# Mutating a nanobody against UPF0102 protein IMX26_04415

The target is the bacterial UPF0102 protein IMX26_04415.

Target sequence: MSYNIVLGARGEKLACKYLKHKGYKIIETNFRCKLGEIDIIAEHRDTLVFVEVKTRTGDKYGLPQEAITNHKKLKIKRTAQFYMASKHIDMQLFLFRFDCIALVLKKGSNRPEYFRHIKNIYL

Starting nanobody, numbered sequentially along the chain: QVQLQESGGGLVQPGGSLRLSCAASGDTFSDYIMGWYRQAPGHQRELVAVKYLGGGTRYTESVKGRFTISRDNARKMVYLQMNSLKPEDTAVYYCNAVLSLRIIVRAGGGNYWGQGTQVTVSS

This is the structural model for those sequences.
């Protein structure tokens, strides 16, 4: 298992723990289809929340947050629409949004050096 | 599964009030998002009001300020208080129960409807 896969899995586990602590209900993780991927799918206060988790090592300066291109935004949106259709989720009833969780992990530590939950990354 | 039984419809003059009731039986009532929809002749069924598990509500714009949805989990009841009724509120009103997102994803659909109750507002 490559270092980047292990790092990403640690980041996603911490993000899920944080979201649960904040009252989110985790629906699914690591959804994949031919259109793309979504790291975490959760429900919070009548909203379906699609979360991307960005994780970096503690040996680097700078934030793991990066600008999301219009192309990537469209891809994530299409992937989420496919997910909702495949699960027969009624979009008249449920609201949805896209979030990012950015975090920096230090080797050998259970606590992130940096952690930020950025809501509504498409507006 | 859940069974839904509506009551309280009837004929009313413009400006009048009605209270619709929906009795639920069957599965755990507290797992359902409860709502009211209506269908007028020549129109598609439309959302009127919904009461989410988190306590939030949503109303279609045309009834906002006039209609109030409420629920009584102990009695397994959902209500729609309709005030200041107008001829355009004439429709068949349906009670609706939808399982939470976490259950929909795990077990598939969970969308249940009552038989409907007629509300007629005579001009």

Every structure and outcome described here comes from computational prediction, and none has been measured.

## G56N

The starting sequence is the first template, the design against which a mutation is judged. G56N gives a CDR2 glycine a small polar side chain. The template has no reliably predicted position on the target, so G56 has no contacts to assign.

The design ranks level with the template. Its placement is just as uncertain, and the mutation is left behind.

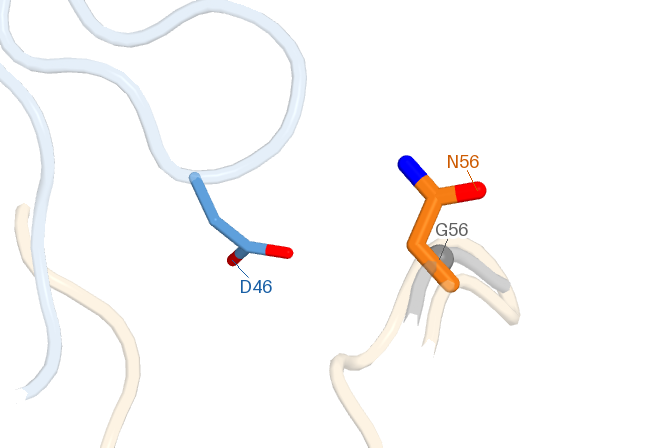
G56N near target D46, with the old side chain in gray, the new one in orange and target residues in blue. Throughout, dashed lines are the polar contacts of just the one model drawn; only those that persist from model to model count as bonds in the text.

## R58L and V105E

This design trades a positive charge in CDR2 for leucine and puts a negative charge in CDR3. Neither old residue has dependable contacts.

The pair is inferior by the score and is dropped. The complex remains ill-defined, and the loss cannot be pinned on either mutation.

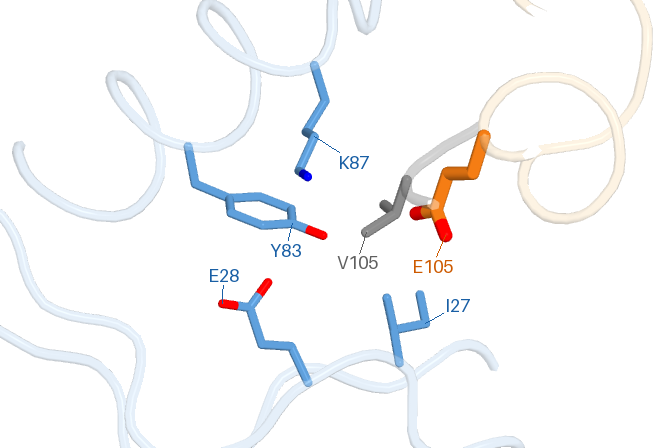
V105E with target I27, E28, Y83 and K87.

## V50M

V50M lengthens a hydrophobic side chain in CDR2, again at a position whose partners are unknown.

Computed binding stays about where it was. No clear docking arrangement emerges, and valine is retained.

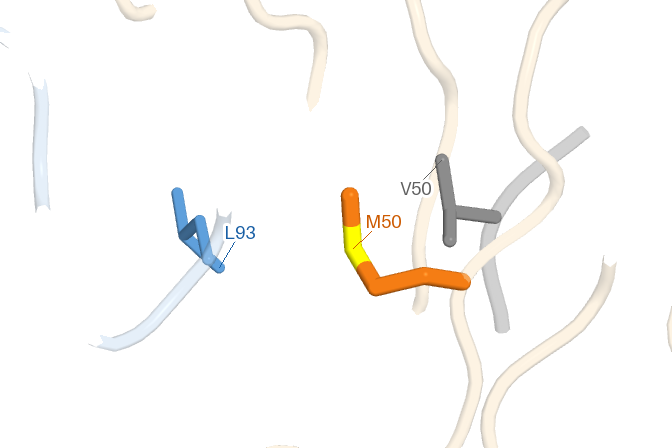
V50M beside target L93.

## L101V

L101V shortens a CDR3 side chain by one carbon and moves its branch point next to the backbone. The leucine has no established contacts.

Predicted affinity increases, and this design becomes the template. The nanobody now takes up a well-defined position, with V101 against target I27, L48, I89 and F94. The compact valine probably fits this hydrophobic cluster more easily, and its restricted backbone may also help shape the loop.

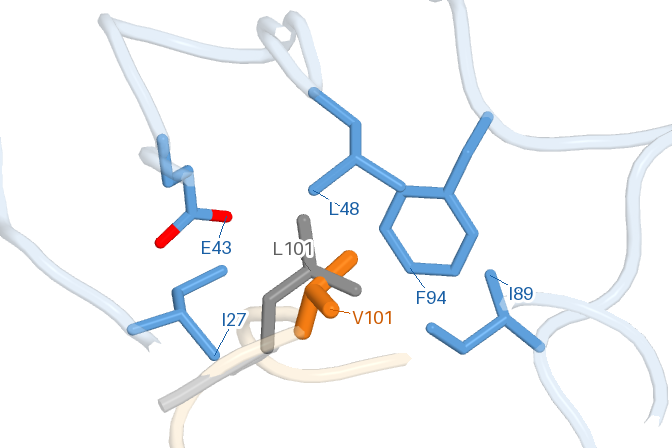
L101V among target I27, E43, L48, I89 and F94.

## Y52A

Y52 in CDR2 lies against target D46 and L95 and hydrogen-bonds to the backbone of target L93. Y52A cuts it down to a methyl group.

The design comes out far behind in the prediction, and the complex loses its definition. Alanine supplies neither a broad packing surface nor a hydroxyl, which suggests that the tyrosine is an anchor. Y52 stays.

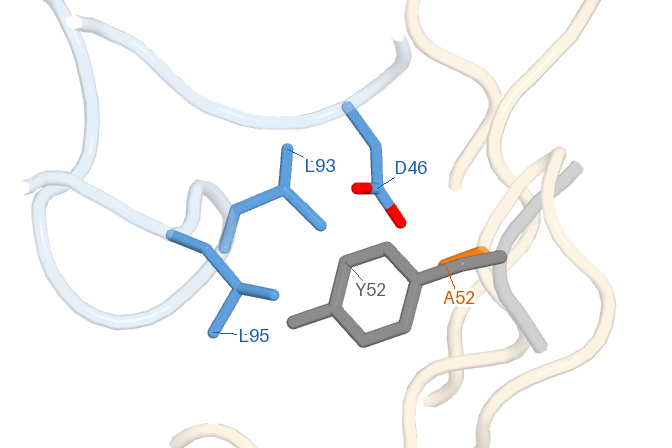
Y52A with target D46, L93 and L95.

## I33W and L99I

I33 in CDR1 rests on target F94, which L99 in CDR3 only grazes. I33W introduces a large double ring, while L99I shifts a branch point.

Computed binding goes down, and both mutations are discarded. The nanobody can no longer be placed with confidence. Tryptophan may be too bulky here, or isoleucine may disturb CDR3, but this design cannot separate the two.

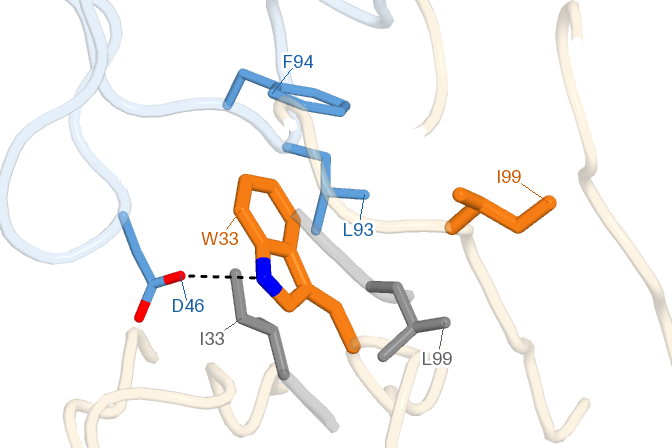
I33W and L99I near target D46, L93 and F94.

## Y52R and V98I

Y52R puts arginine in place of the tyrosine that touches target D46, L93 and L95. V98I enlarges a CDR3 residue seated on target L93 and F94.

This design ranks lower, has no dependable docking arrangement and is set aside. Arginine might be expected to pair with target D46, but no such benefit shows. Losing the ring is a plausible cause given Y52A, though V98I may contribute.

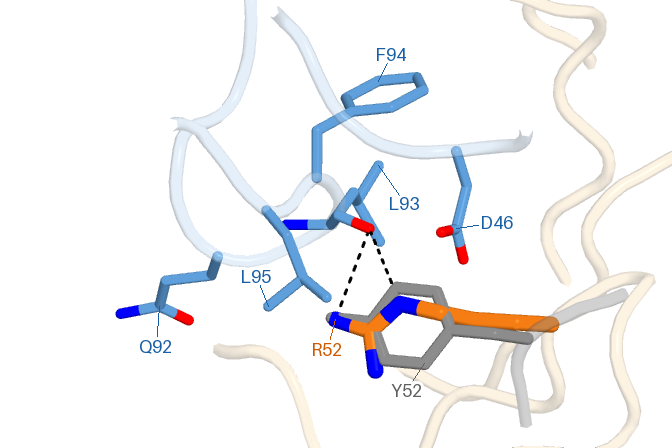
Y52R with target D46, Q92, L93, F94 and L95.

## V50W

In the current template, binder V50 contacts target L93. V50W replaces it with the largest side chain.

Predicted affinity decreases and the placement becomes uncertain, so valine remains. There may be too little room for a rigid double ring. Flexible methionine made no difference earlier, although that template had no defined interface to disrupt.

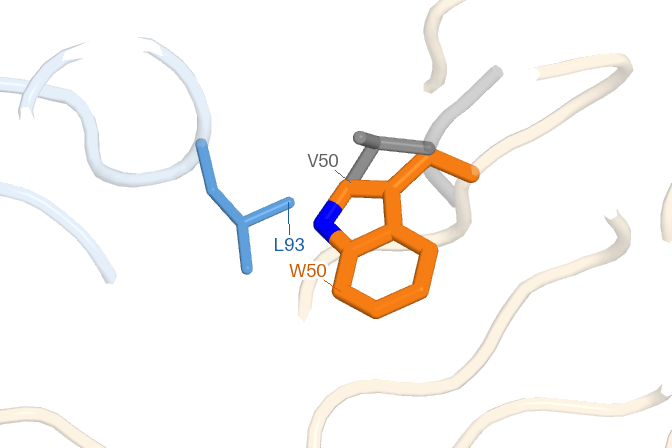
V50W beside target L93.

## V105D

V105 in CDR3 lies against target I27 and K87. V105D substitutes a short acidic side chain.

The design falls behind in the prediction, with no trustworthy complex, and is not kept. Despite the nearby lysine, a carboxylate is probably costly to strip of water against target I27. The earlier design containing V105E is consistent with this, though it also carried R58L.

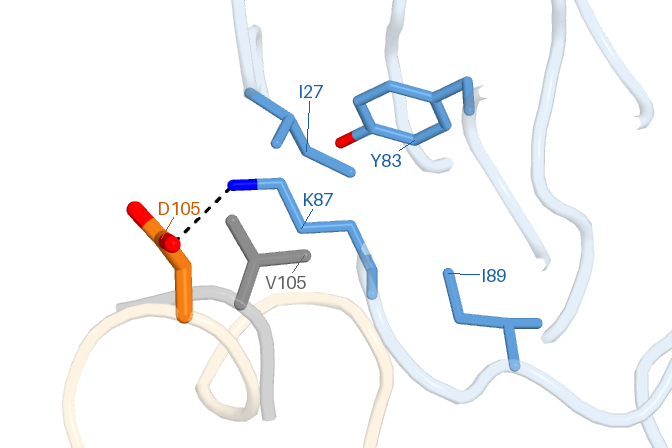
V105D with target I27, Y83, K87 and I89.

## I33Y and G54K

Binder I33 touches target F94, and G54 in CDR2 makes a backbone hydrogen bond to target D46. The mutations introduce tyrosine and lysine, respectively.

The design is far superior by the score and becomes the template. Y33 keeps the contact with target F94 while also packing against and hydrogen-bonding to target D46. K54 preserves the backbone bond and lies along target R45.

The surrounding interface shifts too. Binder G55 gains a backbone hydrogen bond to target D46, V101 now touches that aspartate, and R58 bonds to the backbone of target L93. In exchange, binder V101, R102 and V105 lose their packing on target I89, K25 and K87, respectively. The richer network around target D46 probably explains the gain, but neither mutation can be credited alone.

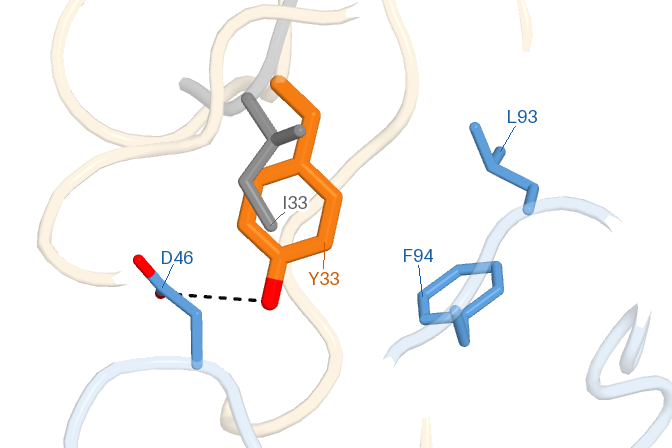
I33Y with target D46, L93 and F94.

## V101L

Binder V101 now sits against target D46, L48 and F94. V101L restores the original leucine.

Computed binding drops sharply, so valine stays. L101 still touches target L48 and F94, but it gives up D46 and reaches E43 and I89, while binder R102 loses its packing on target E43. The longer side chain seems to push the loop into a poorer fit. Valine has now outranked leucine in two backgrounds, even though leucine touches more of the target here.

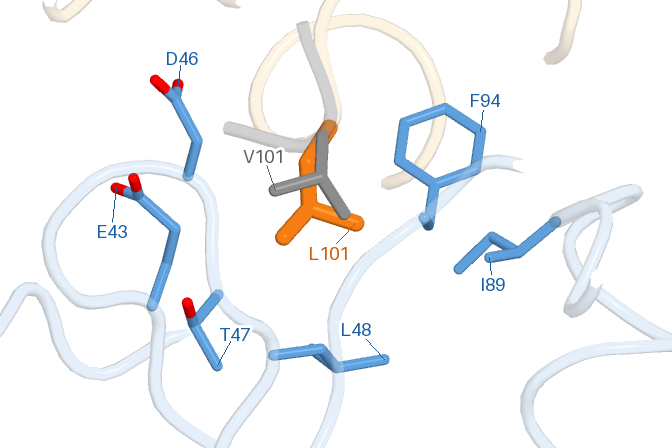
V101L among target E43, D46, L48, I89 and F94.

## S100R

S100 in CDR3 makes only glancing contact with target F94. S100R gives it a long, positively charged side chain.

Predicted affinity is essentially unchanged, and the template keeps serine. R100 does form a salt bridge with target D46, and binder R102 regains contact with target K25. The cost of desolvating and ordering an arginine may cancel the benefit, especially at an aspartate that already has several partners.

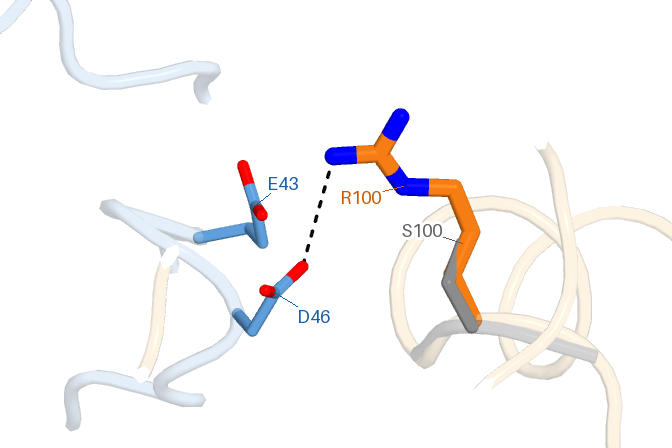
S100R with target E43 and D46.

## Y33P

Binder Y33 hydrogen-bonds to target D46 and packs against both D46 and F94. Y33P replaces it with proline.

The design ranks much lower and loses its defined placement, so Y33 is retained. Proline removes the aromatic ring and hydroxyl, but it also constrains the backbone. The loss may therefore reflect a distorted CDR1 as well as missing contacts.

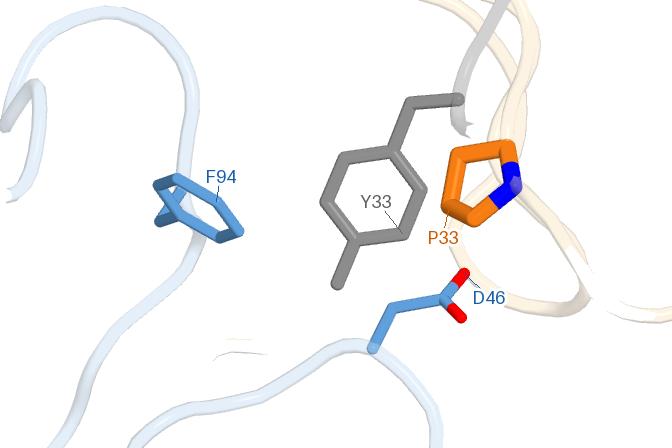
Y33P with target D46 and F94.

## G109S

G109 in CDR3 has no consistent contact with the target. G109S adds a small hydroxyl-bearing side chain.

This design comes out ahead in the prediction and takes over as the template. S109 rests against target H88. Binder R102 gains a salt bridge with target E43 and packing on target K25, while R58 loses its bond to the backbone of target L93. Serine may help both through its own contact and by steadying a flexible stretch of the loop.

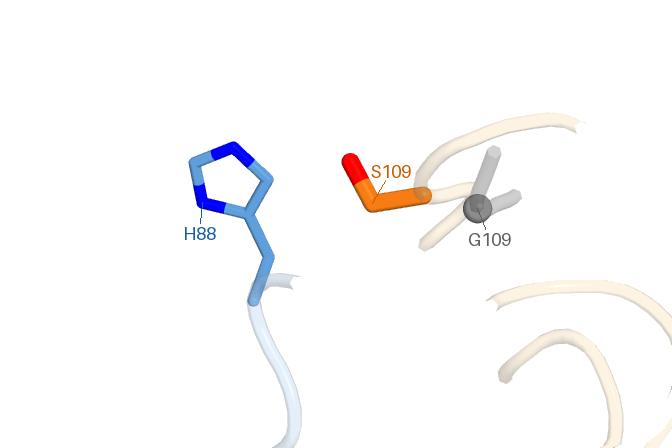
G109S beside target H88.

## V105I

Binder V105 packs against target I27 and makes a backbone hydrogen bond to target K87. V105I adds one carbon.

Computed binding barely moves, and valine is kept. I105 touches target I27, K87 and I89, but the backbone bond is gone and neighboring binder I104 loses contact with target I89. The contacts appear to be redistributed with no net gain.

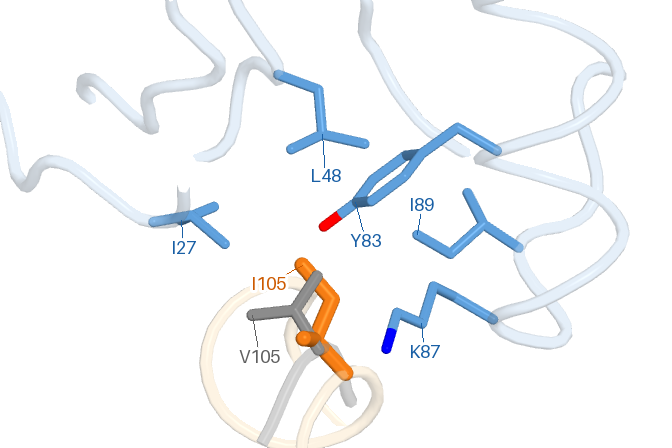
V105I with target I27, L48, Y83, K87 and I89.

## The resulting nanobody

The best design carries I33Y, G54K, L101V and G109S. It ranks far above the starting nanobody and has a confidently predicted interface.

Final sequence: QVQLQESGGGLVQPGGSLRLSCAASGDTFSDYYMGWYRQAPGHQRELVAVKYLKGGTRYTESVKGRFTISRDNARKMVYLQMNSLKPEDTAVYYCNAVLSVRIIVRAGSGNYWGQGTQVTVSS

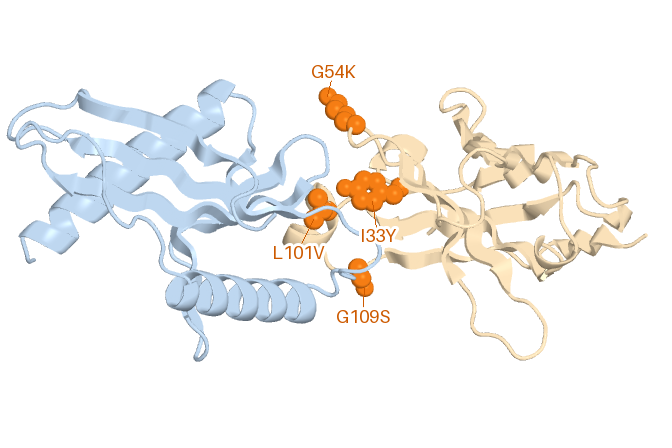
The final complex, with the target in pale blue, the binder in pale orange and side chains that differ from the start as orange spheres.

## What this target wants from a binder

The predictions favor a binder that surrounds target D46 with hydrogen bonds while covering the nearby hydrophobic surface. Binder Y33 and the backbone of residues 53 to 55 supply those bonds. Tyrosine suits positions 33 and 52, combining packing with a hydrogen bond at each. K54 lies along target R45, though its separate value is untested.

Modest hydrophobic side chains suit the rest of the core. Binder V50 and V98 cover target L93, while V98, V101 and I104 meet target F94. Position 101 clearly favors valine over leucine, whereas position 105, against target I27, accepts valine or isoleucine. At the edges, binder R102 pairs with target E43, and a small serine at 109 meets target H88.

The predictions argue against alanine at binder position 52, proline at 33, tryptophan at 50 and an acidic residue at 105. Extra contacts alone are no reason to keep a mutation: the salt bridge from R100 and the added packing of I105 both leave predicted affinity about the same.